User: The target is ribosome-binding factor A from the Bacteroidota/Chlorobiota group.

Target sequence: MSIRTQKVAGLIRDYLSEPLRRIASEMSAGLITVTSVRVSDDLKIATVYLSVYGGKASAAKVLERIKDEKGRIRHSIAGKLTLRSSPDLRFFLDDTLDAMDNIQALLDKVKRDDEAAGRTPHKEETVADEDEADTLSTD

Starting minibinder: DEKQEILSMIIVLIRRIFRRVINSGDKEILREIFEVLKIIKKIVKSEDNPELSKKYFKKLYKKMKKLAKVYKRNGYPNPEDEKSIKKILKKLKQ

Structure prediction before any mutation:
Amino acid sequence: MSIRTQKVAGLIRDYLSEPLRRIASEMSAGLITVTSVRVSDDLKIATVYLSVYGGKASAAKVLERIKDEKGRIRHSIAGKLTLRSSPDLRFFLDDTLDAMDNIQALLDKVKRDDEAAGRTPHKEETVADEDEADTLSTD
Amino acid sequence: DEKQEILSMIIVLIRRIFRRVINSGDKEILREIFEVLKIIKKIVKSEDNPELSKKYFKKLYKKMKKLAKVYKRNGYPNPEDEKSIKKILKKLKQ
């Protein structure tokens, strides 16, 4: 990926924040984050990966809404890019969230089973901190 | 707006750290990552309550400091990650 495509990708990431924030607010979707942008060498296509976190709307529904508004979003950033023609935007979900949810559930179960056993900060009393289990590993 | 930018920077960092450490199974780093995510979720849910949101941003700062300490101790720190952590901590402190 060239320096020019990297620069355009960075600009697209920056300029997408406002329209995506608006959609997040309208849908109660929490935080929509652009995790990566890849721009084709001819600058005609920008592939945008998104994460959706903390809100009530499903990521799949948020993605469909963003795709439905693709033309409006493209128009909203086109003037700021100062390119002769702006790239076509293609949106996808970053699937790391599903992997993180699965691992979080496993870690929560292990933590309860180990309960203050000293490898983590949270003891069976969970007092406080507090957490001097194995001791100061958690402060 | 600036607060949303900070939260997005944290999400990007956490995903990068997660991808780096998931195969090694470092439970301590992963737990700290998830503690940060829990606070971000509370901030998102508290956007209608400025006082509560301020309280959670203060907790977020403390948890980001803890993550940075644990990541430096247990991970194979990457200069890009350390740069991002410093920038995030500076913005959260303000």

All structures and outcomes here are computed predictions, with no assay behind them.

What happens with S to L at position 8, where the serine in the binder's first helix hydrogen-bonds to target T33?

Model: This is predicted to diminish binding sharply. The leucine lies against target L31 and T33, but the hydrogen bond is gone and neighboring contacts rearrange. A small polar side chain probably suits this spot on the target's strand better than a greasy one.

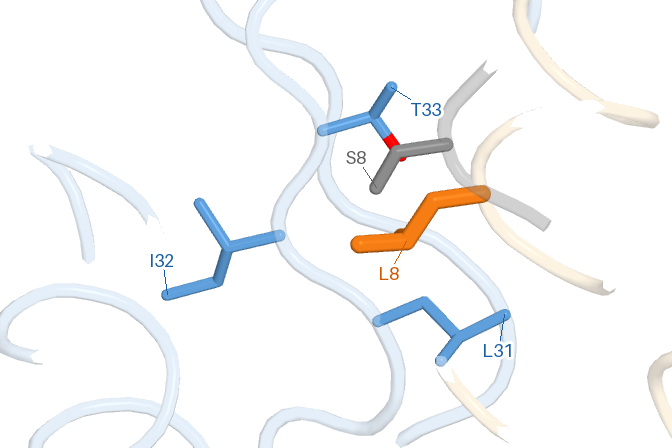
S to L at binder position 8 near target L31, I32 and T33, with the old side chain gray, the new one orange and target residues blue. Only one of the repeated predictions is pictured each time, with dashes for its possible hydrogen bonds; only those that persist from model to model count as bonds in the text.

User: In the binder's second helix, V44 rests on target G30 and G54. How about V to H at position 44?

Model: The design is far inferior by the score. Histidine reaches the same glycines, while binder Q4 loses touch with target R21. Glycines leave their backbone exposed, and a compact nonpolar group likely fits against it better than a polar ring.

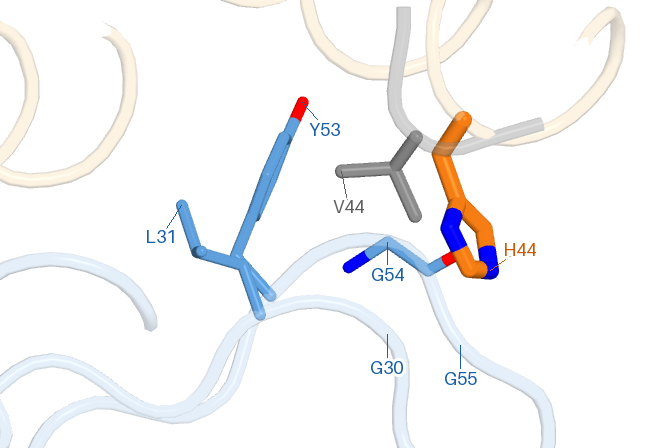
V to H at binder position 44, beside target G30 and G54.

User: What about S to W at position 8, again replacing the serine bonded to target T33?

Model: Tryptophan is expected to hurt badly. It contacts target S17, T33 and V34 and hydrogen-bonds to the V34 backbone, but lacks the bond to T33. As with leucine, added bulk appears to be a poor trade for the serine's close fit.

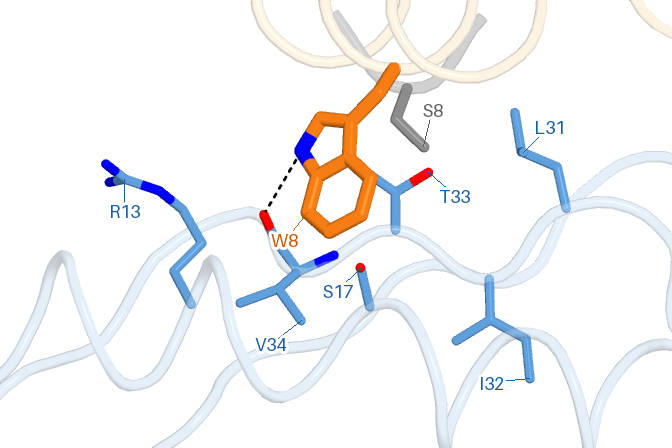
S to W at binder position 8, with target S17, T33 and V34.

User: And V to R at position 44, in place of the valine on target G30 and G54?

Model: It is predicted to be strongly deleterious. The binder cannot be placed reliably, so there are no new contacts to describe. Together with histidine, this suggests that the site rejects larger, polar side chains.

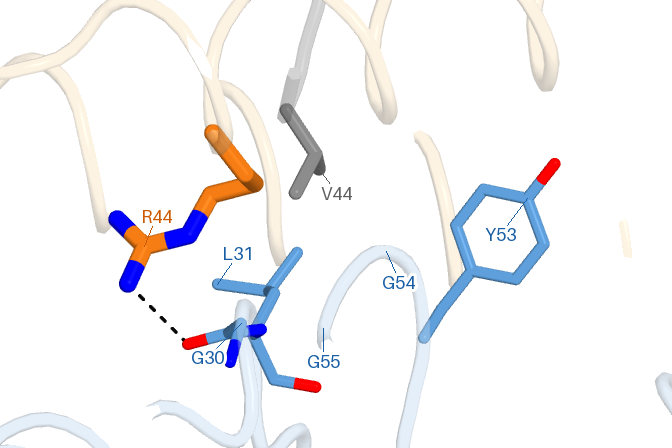
V to R at binder position 44, near target G30 and G54.

User: Binder V12, in the first helix, only grazes target R13, T33, V34 and T35. What does V to Y at position 12 do?

Model: Binding is predicted to diminish greatly. Tyrosine does make firmer contact with target T35, which leaves the loss unexplained. Its ring may be too large for the helix to sit close to the strand.

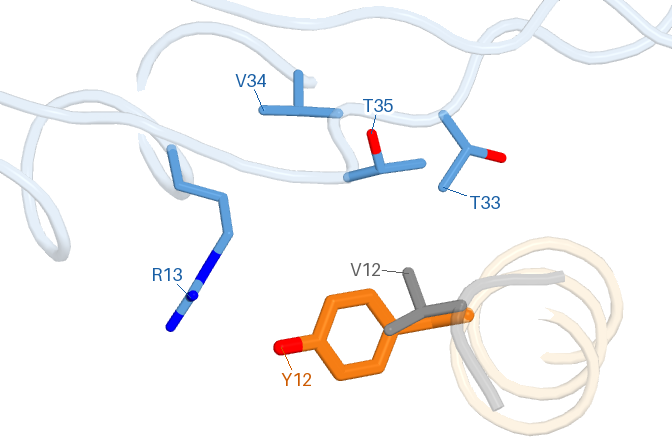
V to Y at binder position 12, facing target R13, T33, V34 and T35.

User: Binder K45, in the second helix, brushes target G54. How does K to F at position 45 fare?

Model: It is inferior by the score. Phenylalanine also just skims G54, and the binder settles differently on the target. The change may expose a hydrophobic ring with little to bury it against.

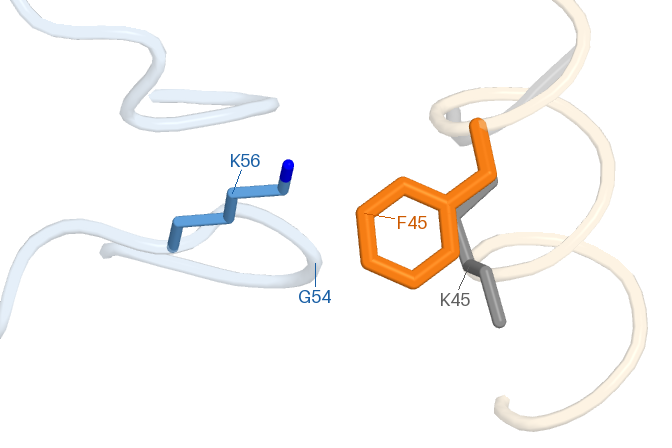
K to F at binder position 45, near target G54 and K56.

User: What about K to N at position 38? That second-helix lysine lightly touches target Y53, Q104 and D108.

Model: The change is expected to hurt, although asparagine forms a hydrogen bond to target Q104. The contacts do not explain this. One possibility is that asparagine, a poor helix former, costs more than the bond returns.

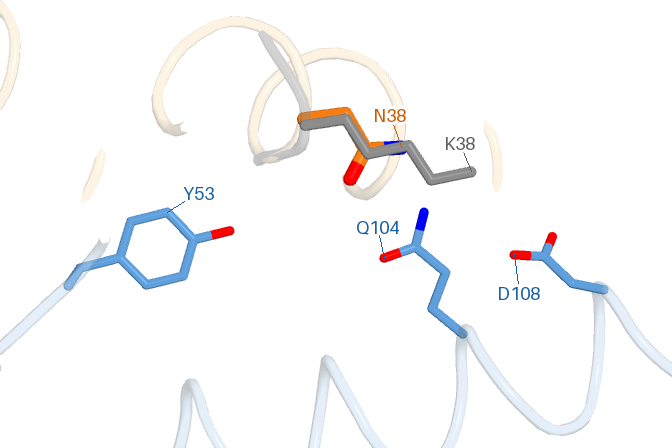
K to N at binder position 38, with target Y53, Q104 and D108.

User: Binder R31, in the same helix, skims target L107, V110 and K111. Does R to G at position 31 matter?

Model: It is predicted to be neutral. Glycine has no lasting contact with the target, and binder Q4 slips off target R21. The arginine apparently contributes little, and the starting design remains the incumbent.

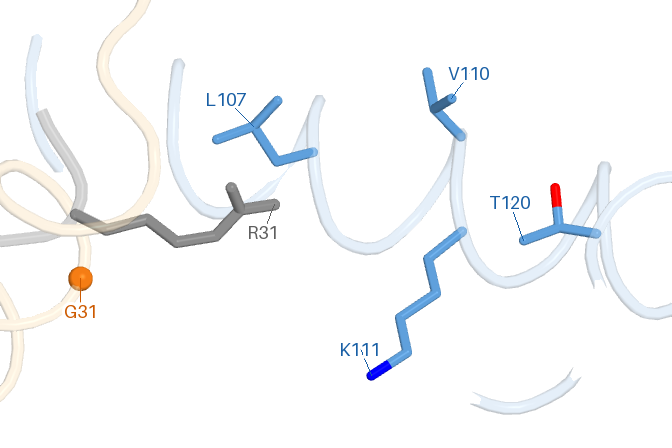
R to G at binder position 31, near target L107, V110 and K111.

User: Binder F18, in the first helix, covers T96, A99, M100 and I103 on a target helix. What comes of F to V at position 18?

Model: The two designs are about level by the score. Valine keeps only the T96 contact, and the binder moves somewhat. That adjustment may compensate, but the ring seems less essential than its broad footprint implies.

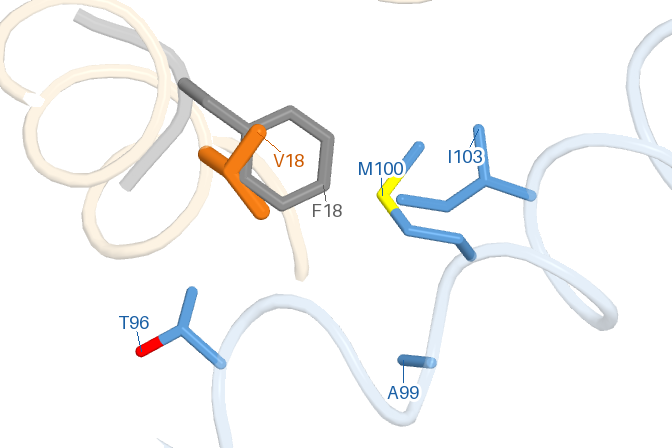
F to V at binder position 18, against target T96, A99, M100 and I103.

User: Binder R15, also in the first helix, lies against target T35, D94 and T96, with a salt bridge to D94. What about R to I at position 15?

Model: This is predicted to boost binding, and it becomes the incumbent. Isoleucine gives up the salt bridge, keeps target T35 and T96, and adds L97. Binder I33 also gains contact with target M100, and binder L37 with target L97. The site likely rewards nonpolar packing more than a charge pair, since partly burying arginine costs it favorable contact with water.

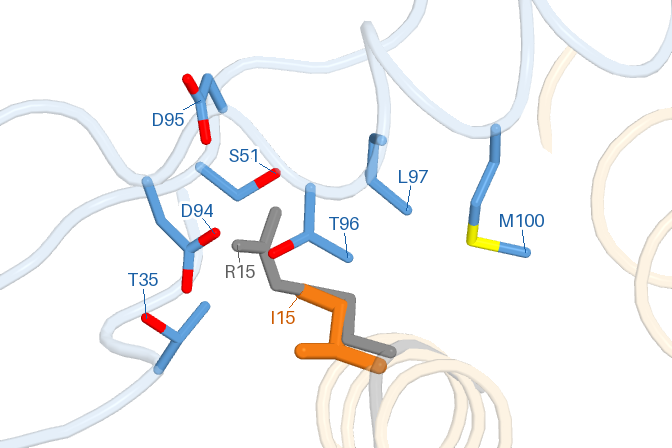
R to I at binder position 15, among target T35, D94, T96 and L97.

User: That isoleucine touches target T35, T96 and L97. What if it goes from I to L at position 15?

Model: The swap is expected neither to help nor to hurt. Leucine meets the same target residues, so hydrophobic character and size seem to matter more than branching. The incumbent keeps isoleucine.

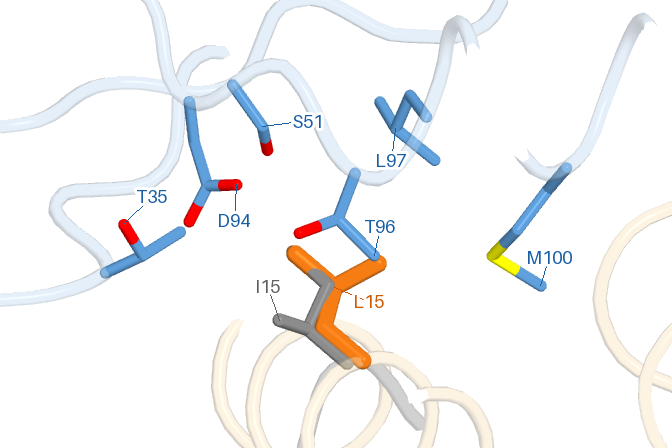
I to L at binder position 15, with target T35, T96 and L97.

User: Consider L to H at position 7, S to A at position 8, V to I at position 12 and R to K at position 31 together. Binder L7 rests on target L31, and binder S8 bonds to target T33. Binder V12 grazes target R13 and T33 through T35, while binder R31 sits near the like charge of target K111.

Model: The combination is predicted to be deleterious. Binder H7 stays on target L31, which binder V44 now also reaches. Binder A8 only brushes target T33, binder I12 leans on it, and binder K31 makes no consistent contact. Losing the serine's hydrogen bond is a plausible cause, but no single change can be blamed.

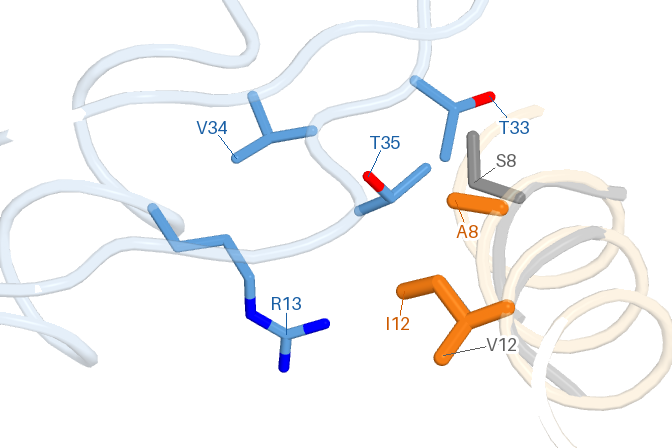
V to I at binder position 12 and S to A at position 8 near target T33 and T35, with the old binder overlaid on the new pose.

User: Binder K41, in the second helix, lies along target Y53. How about K to R at position 41?

Model: The effect is predicted to be neutral, so lysine stays. Arginine retains the Y53 contact, hydrogen-bonds to it and forms a salt bridge with target D101. Such bonds may gain little when water competes for the same groups.

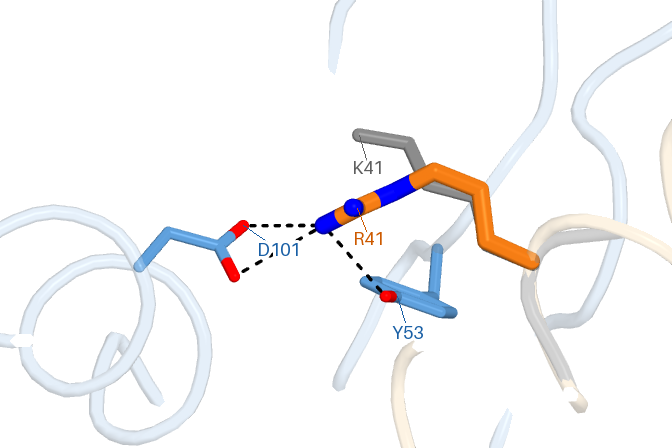
K to R at binder position 41 with target Y53 and D101, the old binder overlaid on the new pose.

User: In the incumbent, binder K38 just reaches target Q104. What does K to Y at position 38 do?

Model: It leaves predicted binding about the same. Tyrosine grazes target Y53, and the binder repositions. Given the asparagine result, this peripheral site seems sensitive to something other than direct contacts, though it does not require a positive charge.

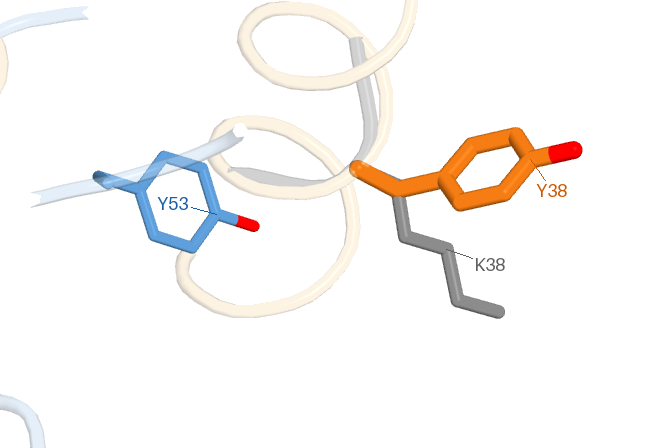
K to Y at binder position 38 near target Y53, the old binder overlaid on the new pose.

User: Binder S84, in the fourth helix, has no persistent target contact. What about S to E at position 84?

Model: Neither design is superior by the score. Glutamate also stays clear of the target, which probably explains why the added charge goes unnoticed.

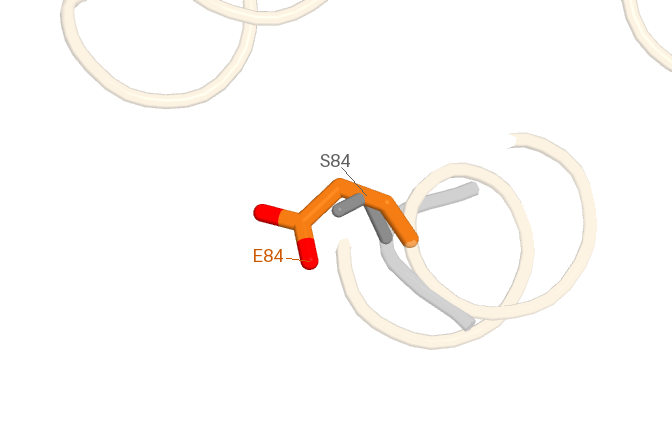
S to E at binder position 84, the old binder overlaid on the new pose, with no target residue close enough to draw.

User: Take Q to L at position 4, L to F at position 7, V to I at position 12 and F to Y at position 18, all in the first helix. Binder Q4 skims target R21 and L31, and binder L7 rests on that L31. Binder V12 grazes target R13 and T33 through T35, and binder F18 covers target T96, M100 and I103.

Model: Together they are expected to hurt severely. Binder L4 meets target R21, binder F7 and Y18 keep their predecessors' partners, and binder I12 presses on target T33, against which binder S8 no longer packs. Added bulk may crowd the serine away. Isoleucine at 12 appears in both unfavorable combinations, but its own effect is not isolated.

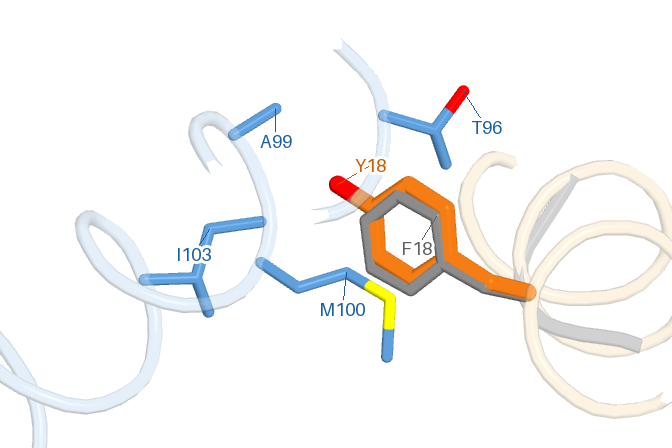
F to Y at binder position 18 against target T96, M100 and I103, the old binder overlaid on the new pose.

User: Binder F34, in the second helix, sits on target M100, I103 and Q104. What happens with F to L at position 34?

Model: Leucine is predicted to be beneficial, making this the new incumbent. It keeps target M100 and Q104 but loses I103, and binder I40 comes off target Y53. The contacts alone do not account for the gain. A smaller hydrophobic side chain may fit more comfortably against the target helix.

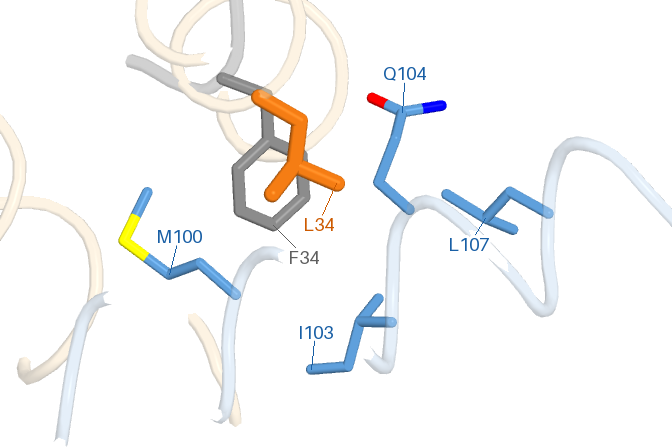
F to L at binder position 34, beside target M100, I103 and Q104.

User: What about D to S at position 1, Q to I at position 4, L to K at position 37 and K to Q at position 45? Binder D1, at the chain's tip, brushes target R21, and binder Q4 touches target L31. In the second helix, binder L37 lies against target Y53, L97 and M100, and binder K45 grazes target G54.

Model: This design is superior by the score and takes over as the incumbent. Binder S1 still skims target R21, and binder I4 now rests on it. Binder K37 keeps the leucine's partners, with a backbone hydrogen bond to target Y53 and a salt bridge to target D101. Binder Q45 hydrogen-bonds to the target G54 backbone. The binder also reseats, bringing its F18, I22 and K27 onto target A99, I103 and L107, respectively.

Lysine plausibly suits position 37 because its hydrocarbon stem can pack while its tip reaches an acid, but the credit belongs to the whole set.

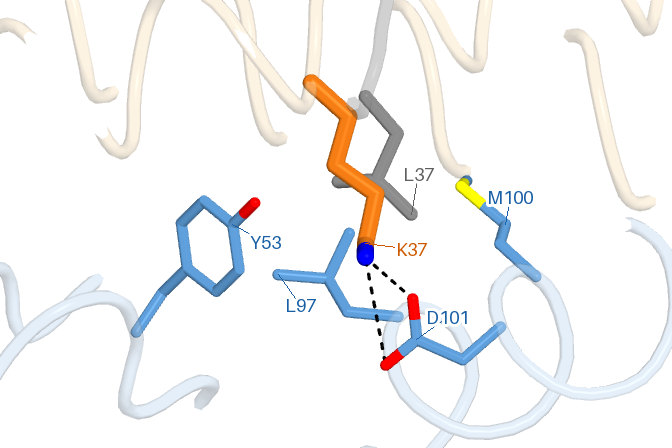
L to K at binder position 37, with target Y53, L97, M100 and D101.

User: Binder I40, in the second helix, touches target Y53 in this incumbent. How does I to T at position 40 do?

Model: It is predicted to be neutral, so isoleucine is retained. Threonine still contacts Y53, while binder I11 gains target Y53 and binder V44 gains target L31. A smaller branched side chain seems sufficient here.

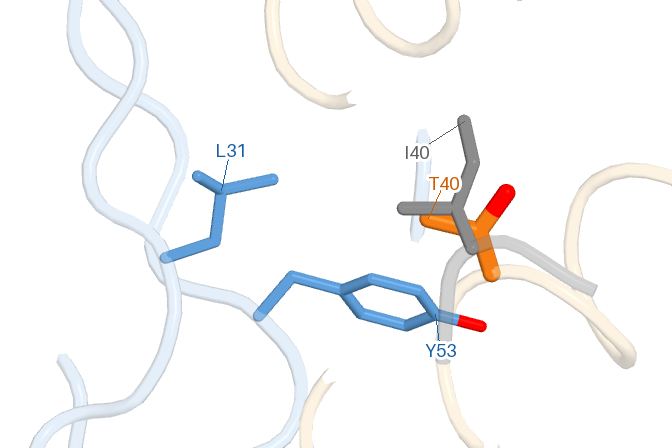
I to T at binder position 40, near target L31 and Y53.

User: Which design is best overall, and what does this target want from a binder?

Model: The best carries R to I at position 15, F to L at position 34, and the joint changes at positions 1, 4, 37 and 45. It is far superior to the start by the score, and its interface is predicted with confidence.

Final sequence: SEKIEILSMIIVLIIRIFRRVINSGDKEILREILEVKKIIKKIVQSEDNPELSKKYFKKLYKKMKKLAKVYKRNGYPNPEDEKSIKKILKKLKQ

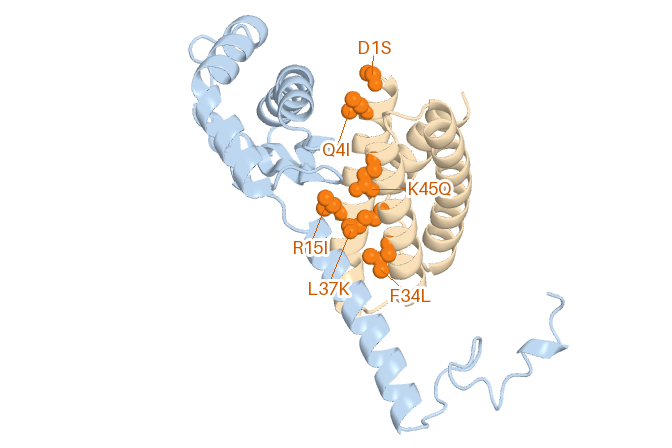
The final complex, with the target pale blue, the binder pale orange and side chains that differ from the start as orange spheres.

The predictions favor medium-sized hydrophobic side chains against the target's helix and neighboring strand: isoleucine or leucine at binder position 15 for target T35, T96 and L97, and leucine at 34 for target M100 and Q104. Binder L7, I11, I14, F18 and I22 extend this nonpolar face, although valine is tolerated at 18.

They also favor compact residues at the close approaches, with serine at binder position 8 bonding to target T33, valine at 12, and valine at 44 against target G30 and G54. Binder K37, I40 and K41 surround target Y53. Polar links complete the modelled interface, joining binder K37 to target D101, binder R19 to target D94 and T96, and binder Q45 to target G54, though none is tested alone.

The predictions disfavor bulk at binder positions 8 and 12, large polar residues at 44, phenylalanine at 45 and asparagine at 38. An extra hydrogen bond or salt bridge does not by itself promise better predicted binding, and a close, uncrowded fit appears to count for more.